# Shaping a minibinder against LolB

The target is the bacterial outer-membrane lipoprotein LolB: MKWTQVGLLLLTGCSFLLREPSLDPDEVMARLKATVRYVRDFEAEAEVSEGGTGWLRAHVWASRPGKVRIEISDPLRIRVFNIWVRGGLVTLWTEKGKVDLKWPLPPLNLVALVCGLPDVEEGELLSFRSEKEGCELTVRKRGTVHRMSLGRRYLLIREEYRDEGGGLLGKRILDEYVKIGRVSLPRRMSFFWDGRKVEVRFLWQKVNQGLSDEIFEPEVG

The starting binder has 63 residues: RKRERERIRIRKNDSSALRRFLRRIFRFDDPKSTVVFHLLGFLFWIASGSDDDDVFFDVDYSR

The predicted pose of the binder on its target:
């Protein structure tokens, strides 16, 4: 018997005995909720790309409850798209005109989505699994299941959005964490949907500045 | 009134219908449209947690 085969047997036999103490799911959830609730608004400037090429500049504002504005421009800033999301409405303003969409959004923490926090304020905890360096938790929301992978210090590194049958609808990957005030937020996020990838790289980020409501209201000409 | 309006029905979990709808609204002739398309598609998918199997969009086009 080779020395490596003996080592494998010992590792297999010892893995039961060497398991780390399980994290308390309620304590983890409470900490995550406290972090999410702390961030009431968010402002950032980012570079964004689909497919890793053609990087654009974006300015992002988000505020509770459920308000987001994104301004996207080319490098010369000659042509600008604006997107407003608030109160079940989405307004797109482009060089080609304005489009208003009525979108009956459920209660959704858009601030958490945009700034890189897990949306755990609502929903039913379906499962929790401790790992050596983090945990995985799954939360059911209306019509979707969010599977979240947390790393050290409960930092979100991956969030999958699945239908009730387990089919993957989309996911996001988060890394390059920095401390912003009292929270750690990712400088980089990648969003995957429909076989496409949008990458976001924050140049700077700010939280809890008391953003004016005027920011989230489209201007009328 | 000079505005165009329409109501679009999209079944829950039908990403192809959502993709076709967003492609029709956006003329994908520049990178900004492509990024907006994917961000809205992603946002819709997260928000489609309603109890109904169908999601309705009311679209209003303005000059």
């Amino acid at each position: 018997m080779k020395w490596t085969q003996v080592g494998l047997l010992l590792l297999t036999g010892c893995s039961f005995l060497l398991r780390e103490p399980s994290l308390d799911p309620d304590e983890v959830m409470a900490r995550l909720k406290a972090t999410v609730r702390y961030v009431r608004d968010f402002e950032a400037e980012a570079e964004v790309s689909e497919g890793g090429t053609g990087w654009l500049r974006a300015h992002v504002w988000a505020s509770r409850p459920g308000k987001v504005r994104i301004e996207i421009s080319d490098p010369l800033r000659i042509r600008v798209f604006n997107i407003w999301v608030r109160g079940g409405l989405v307004t797109l303003w482009t060089e080609k005109g304005k489009v208003d969409l009525k979108w009956p959004l459920p209660p959704l923490n858009l601030v958490a989505l945009v700034c890189g926090l897990p949306d755990v304020e609502e929903g039913e905890l379906l499962s929790f699994r401790s790992e050596k360096e983090g945990c995985e938790l799954t939360v059911r929301k209306r019509g979707t299941v969010h599977r979240m992978s947390l790393g050290r210090r409960y930092l979100l590194i991956r969030e999958e959005y699945r239908d009730e049958g387990g089919g993957l609808l989309g996911k996001r990957i988060l890394d390059e964490y920095v401390k912003i005030g009292r929270v750690s937020l990712p400088r980089r996020m990648s969003f995957f949907w429909d076989g496409r990838k949008v990458e976001v790289r924050f140049l700077w980020q700010k939280v809890n500045q008391g953003l004016s409501d005027e920011i989230f209201e489209p201007e009328v000409g | 009134r000079k505005r165009e309006r329409e109501r679009i029905r999209i079944r829950k979990n039908d990403s192809s219908a959502l993709r076709r709808f967003l492609r029709r609204i956006f003329r994908f002739d520049d990178p900004k449209s492509t990024v907006v398309f994917h961000l809205l598609g992603f946002l819709f998918w997260i928000a489609s947690g309603s109890d109904d199997d169908d999601v309705f969009f009311d679209v209003d086009y303005s000059r």

The binder's second helix lies against a largely hydrophobic sheet that includes LolB's Leu56, Ile83, Tyr161 and Trp193. Its first helix adds contacts, and its second strand pairs with LolB's backbone from Lys98 to Lys102.

All structures are computed, and each outcome is a prediction from the modelled interface, not a measurement. Each mutant is compared with the template, the best design so far. Swaps name binder residues, and their contact partners belong to LolB.

## The rim of the site

Binder Phe56 only grazes Lys102 and Pro104. Can I make F56M without losing binding?

Prediction: Yes, binding should hold steady, so the template stays. Met56 is just as peripheral, which probably explains the tolerance.

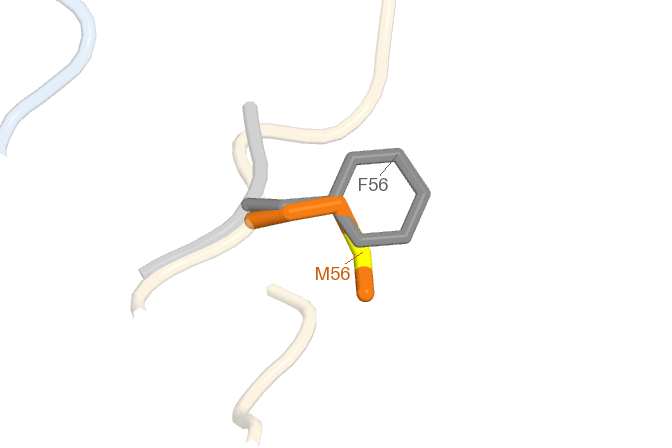
F56M, with the old side chain gray and the new orange; target residues, blue in other close-ups, are too distant to appear. Each close-up shows one of several predicted models, with close polar atoms joined by dashes; only those that persist from model to model count as bonds in the text.

Binder Gly49, near the second helix's end, brushes Arg142 and Gly143. Tighter or looser after G49A?

Prediction: Neither, really, and the template stands. Alanine also comes near Thr144 and Leu169, apparently too lightly to matter.

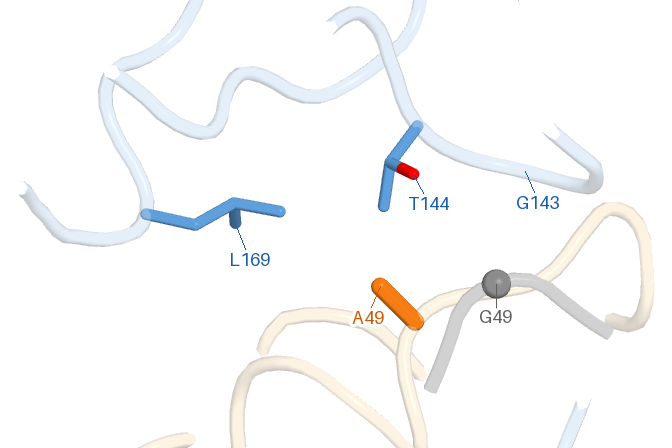
G49A with target Gly143, Thr144 and Leu169.

## The helices and their loops

Binder Thr34 rests on Glu50, and Trp45 on Leu169 and Trp193. How do T34S and W45L alter recognition?

Prediction: Recognition improves, and this mutant becomes the template. Ser34 hydrogen-bonds to Glu50, while Leu45 keeps both partners and adds Tyr161. The new bond, a better hydrophobic fit, or both could be responsible.

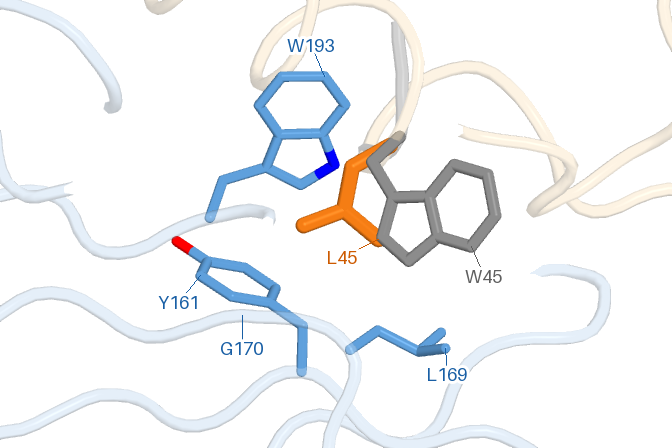
W45L with target Tyr161, Leu169, Gly170 and Trp193.

Binder Ser33 skims Phe81, Val36 meets Ile83, and Phe44 meets Trp103. Binder His38 hydrogen-bonds to the backbone of Phe191, Trp193 and Arg196. With S33I, V36I, H38L and F44M as the only differences, would binding remain the same?

Prediction: No, it would decrease, so the template stays. Both isoleucines touch Phe81 and Met44 keeps Trp103, but the Leu38 side chain cannot hydrogen-bond. That loss may contribute, though no swap is isolated.

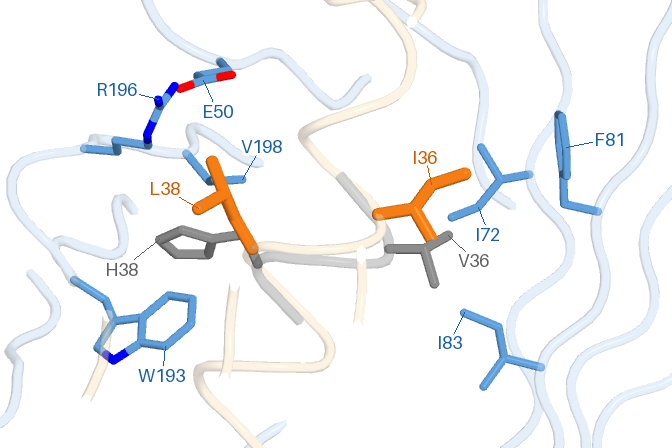
H38L and V36I with target Glu50, Ile72, Phe81, Trp193 and Arg196.

Binder Asp29 and Asp53 lack steady partners, and Phe57 touches Trp103. Binder Ile46 meets Leu108, Leu113 and Tyr161, with a backbone hydrogen bond to Arg142. Do D29L, I46V, D53V and F57I tend to improve or spoil binding?

Prediction: They tend to improve it, and all four enter the template. The pose shifts, and Leu29 settles among Phe81, Leu92, Thr94, Lys98 and Val99, with a backbone hydrogen bond to Thr94. Val46 keeps Leu113 and Tyr161, Val53 reaches Trp103 and Pro104, and Ile57 meets Leu101. Replacing idle charges with groups that cover hydrophobic surface plausibly helps.

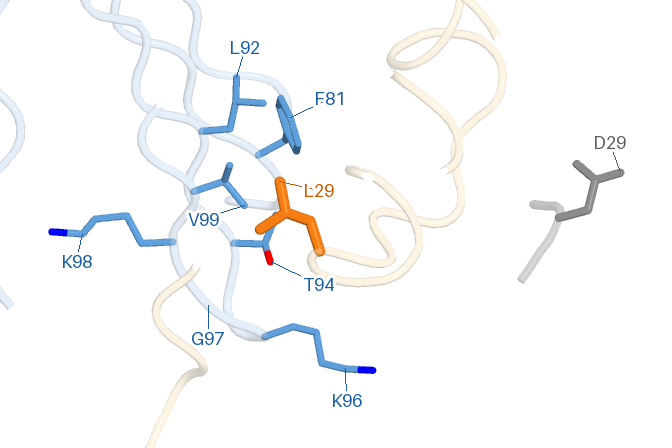
D29L with target Phe81, Leu92, Thr94, Lys98 and Val99.

Binder Lys12 has no regular partner, while Asn13 hydrogen-bonds to Gly143's backbone and touches Asp163 and Leu169. Binder Phe21 contacts Leu101 and Trp103, and Tyr61 grazes Lys96 and Gly97. What is expected from K12R, N13E, F21M and Y61E?

Prediction: Probably unchanged binding, so nothing carries forward. Arg12 gains a salt bridge to Glu164, Glu13 disengages, Met21 keeps only Trp103, and Glu61 stays marginal. Gains and losses may cancel.

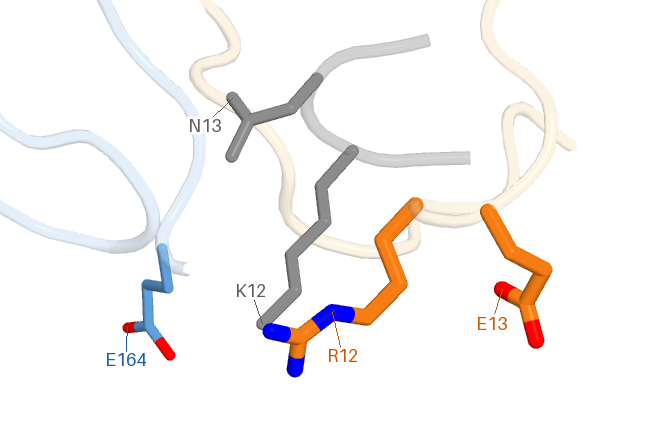
N13E and K12R with target Glu164.

## Along the second helix

Binder Leu40 lies on Phe81 and Ile83, Phe44 on Val90 and Trp103, and Val46 on Leu113 and Tyr161, while Tyr61 skims Lys96 and Gly97. Can I make L40R, F44I, V46H and Y61F without losing binding?

Prediction: No, binding likely drops sharply, and the template stays. In a shifted pose, Arg40 pairs with Asp194, Ile44 loses steady contact, His46 moves to Leu105 and Leu108, and Phe61 remains marginal. Polar groups on this hydrophobic face probably unseat the helix.

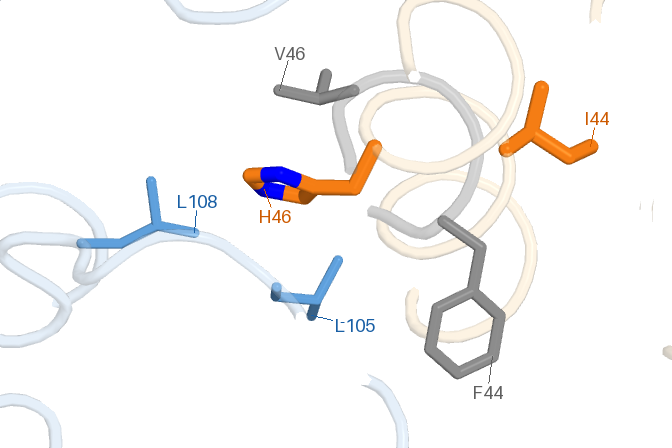
V46H and F44I with target Leu105 and Leu108.

Binder Val36 contacts Ile72 and Phe81, and Gly49 brushes Arg142 through Thr144. Tighter or looser after V36F and G49D?

Prediction: Looser, so neither is kept. Phe36 holds the same partners and Asp49 forms a salt bridge with Arg142, but binder Ile10 and Asn13 lose contacts. Added bulk or the cost of stripping water from aspartate may outweigh the bridge.

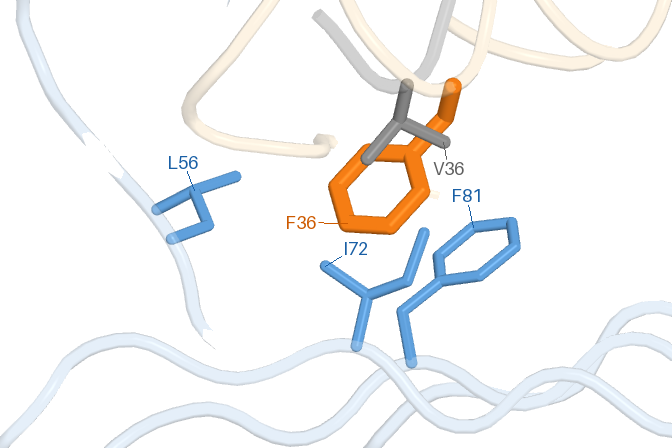
V36F with target Leu56, Ile72 and Phe81.

Binder Arg19 pairs with Asp194, Ser33 skims Leu56, and Arg63 has no steady partner. Binder Phe42 nestles among Tyr161, Gly170, Lys171, Phe191 and Trp193. How do R19K, S33D, F42L and R63S alter recognition?

Prediction: Recognition worsens, and the template stands. Lys19 keeps the salt bridge, Asp33 adds one to Arg79, and Ser63 stays free. Leu42 retains only Tyr161 and Phe191, making the missing ring the likeliest cause.

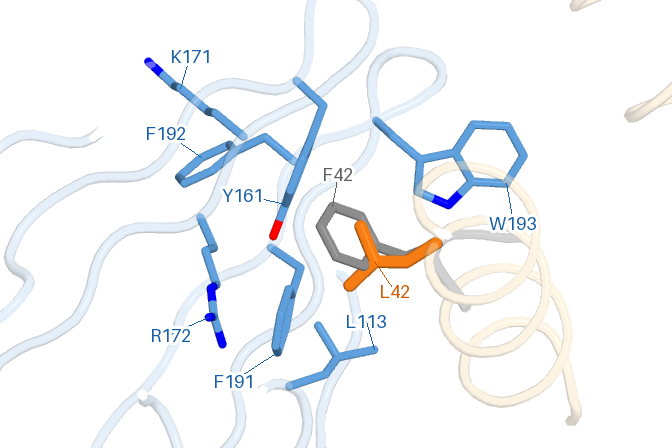
F42L with target Tyr161, Lys171, Phe191 and Trp193.

Binder Val35 sits on Val48, Ser49, Glu50 and Leu56, and Phe44 on Val90 and Trp103. Binder Ser50 grazes Arg142, and Asp58 pairs backbones with Asp100. If only V35R, F44I, S50Q and D58Q differ, would binding remain the same?

Prediction: No, it would decrease, so all are dropped. Arg35 adds Val198 and a hydrogen bond to Gly54, Gln50 reaches Arg142 and Gly143, and Gln58 keeps its pairing. Ile44 loses Val90. That loss, or arginine's charge among hydrophobic neighbours, may be the cost.

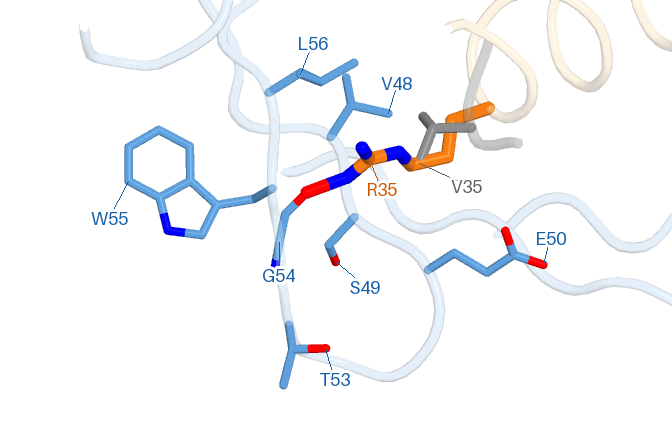
V35R with target Val48, Ser49, Glu50, Gly54 and Leu56.

Binder His38 now hydrogen-bonds to Glu50 and leans on Trp193 and Arg196. Does H38T tend to improve or spoil binding?

Prediction: It seems to do neither, and histidine stays. Thr38 preserves the Glu50 bond and touches Arg196 and Val198, suggesting that a smaller polar group suffices.

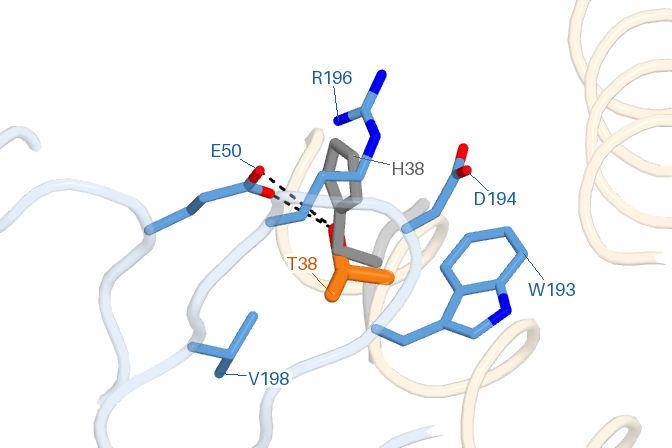
H38T with target Glu50, Trp193, Arg196 and Val198.

## The paired strand and the sheet

Binder Phe56 now rests against Lys102 and pairs with its backbone. What is the expected outcome of F56I?

Prediction: Probably unchanged binding, leaving the template as it is. Ile56 keeps both interactions. As with methionine earlier, the ring seems dispensable.

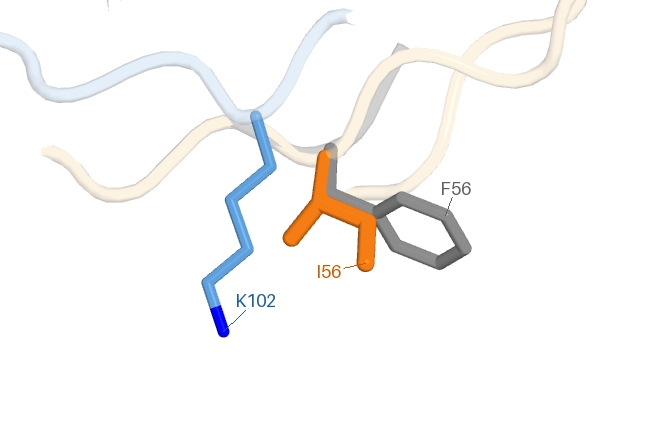
F56I with target Lys102.

Binder Val36 touches Ile72 and Phe81, and Asp60 pairs backbones with Lys98. Can I make V36W and D60N without losing binding?

Prediction: No, binding likely drops, so neither is kept. Asn60 preserves the pairing, but Trp36 loses Ile72, and binder Leu40 leaves Phe81. Tryptophan may be too large for this spot.

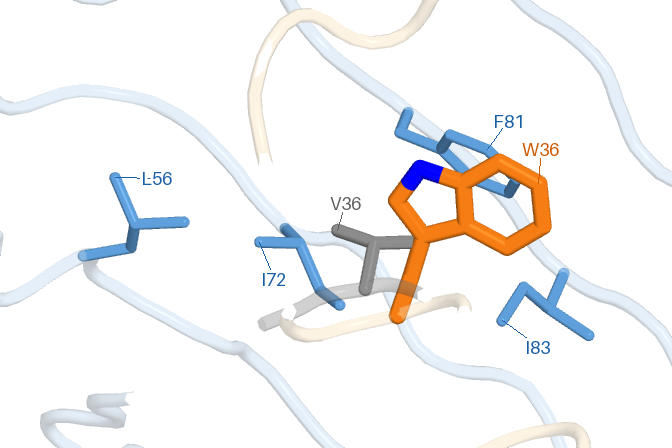
V36W with target Leu56, Ile72, Phe81 and Ile83.

Binder Asp58 shares a backbone hydrogen bond with Asp100. Tighter or looser after D58T?

Prediction: Tighter, and Thr58 joins the template. It pairs with Lys102 instead and rests against it, while binder Phe28 gains Gly97 and Val99. Threonine's branched side chain favors strands and may steady this pairing.

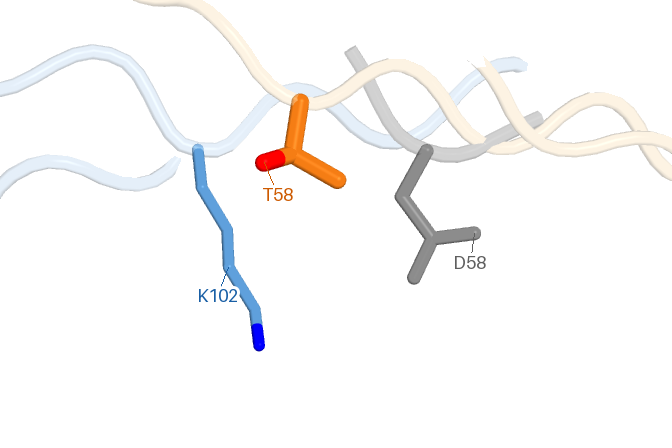
D58T with target Lys102.

## Where the helices meet the sheet and loops

Binder Leu22 contacts Trp193, which Gly41 only brushes. Binder Asp30 skims Lys96, and Val46 meets Leu113 and Tyr161. How do L22V, D30Q, G41I and V46N alter recognition?

Prediction: Recognition worsens, and the template stays. Gln30 engages Lys96 and Ile41 engages Trp193, but Val22 loses contact. Asn46 gains a backbone hydrogen bond to Arg142 and gives up Leu113. The lost hydrophobic contacts may outweigh the gains.

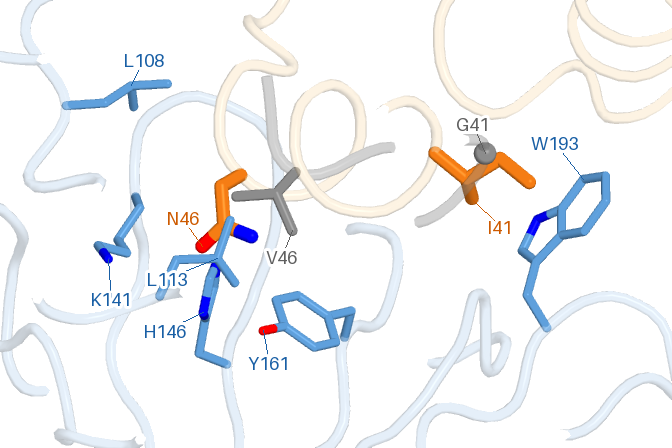
V46N and G41I with target Leu108, Leu113, Tyr161 and Trp193.

Binder Leu29 covers Leu92, Thr94 and Gly97 through Val99, while Pro31 grazes Thr94. Binder Val35 touches Val48 through Glu50 and Leu56, and Val36 touches Ile72 and Phe81. With only L29R, P31E, V35Y and V36I changed, would binding remain the same?

Prediction: No, it would fall steeply, so the template stands. Arg29 abandons leucine's patch and lies near the likewise positive Lys96, a plausible main cause. Meanwhile Glu31 has no steady partner, Tyr35 loses Leu56, and Ile36 trades Ile72 for Ile83.

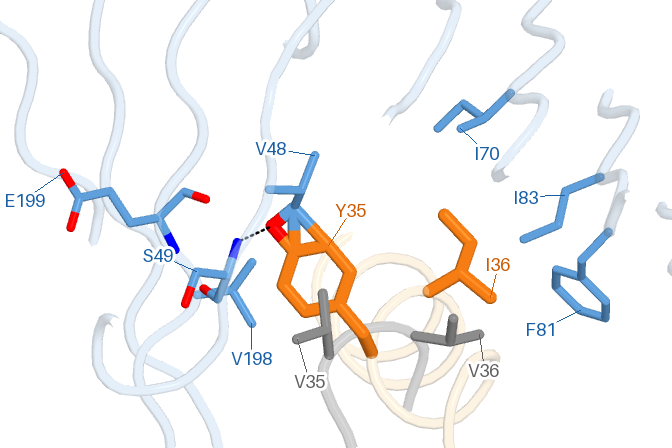
V35Y and V36I with target Val48, Ser49, Phe81 and Ile83.

Binder Ala47 touches Trp103. Does A47L tend to improve or spoil binding?

Prediction: It tends to improve it, and Leu47 joins the template. Leucine keeps Trp103 and extends to Leu105 and Leu110, probably filling hydrophobic space that alanine leaves empty.

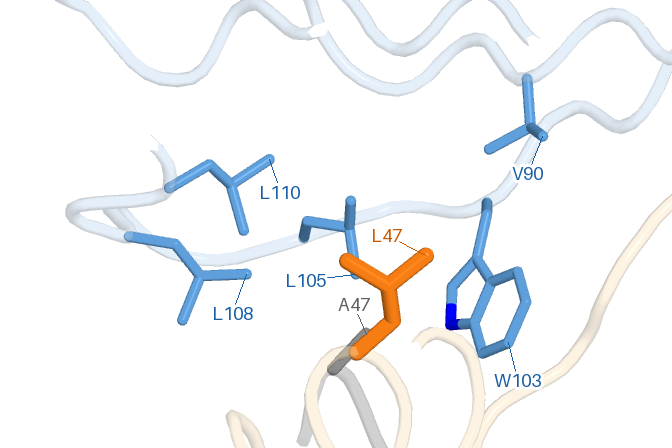
A47L with target Val90, Trp103, Leu105, Leu108 and Leu110.

## The whole interface

The best design carries D29L, T34S, W45L, I46V, A47L, D53V, F57I and D58T, and is predicted to bind far better than the start, with a confidently modelled interface.

Its sequence is: RKRERERIRIRKNDSSALRRFLRRIFRFLDPKSSVVFHLLGFLFLVLSGSDDVDVFITVDYSR

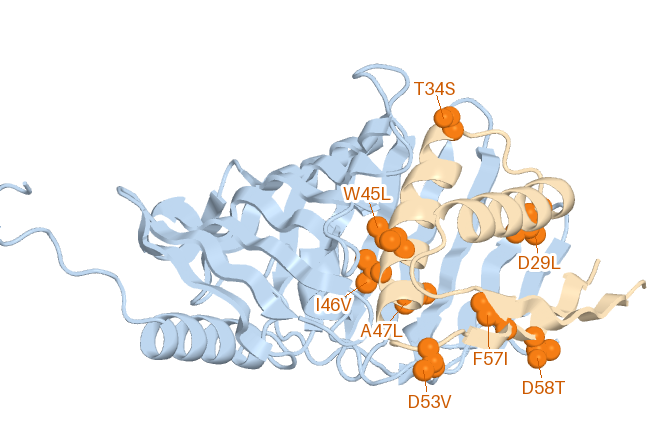
The final complex, with LolB pale blue, the binder pale orange and side chains changed from the start as orange spheres.

The predictions favor a hydrophobic face on the binder's second helix: compact valines at 35, 36 and 46, leucines at 39, 40, 45 and 47, and aromatic rings at 42 and 44. On the first helix, they favor Leu29 against LolB's Leu92 and Val99.

Polar binder residues at 34 and 38 suit LolB's Glu50. The binder's second strand supplies backbone pairing, with threonine favored at 58 and latitude at 56. Only D58T and A47L show predicted gains in isolation; the other retained swaps share their credit.

The predictions argue against charged or polar side chains at binder positions 29, 35, 40 and 46, extra bulk at 35 and 36, and removing the rings at 42 and 44. These warnings are inferred from combined swaps, in which a new salt bridge repeatedly fails to improve predicted binding when packing is lost elsewhere.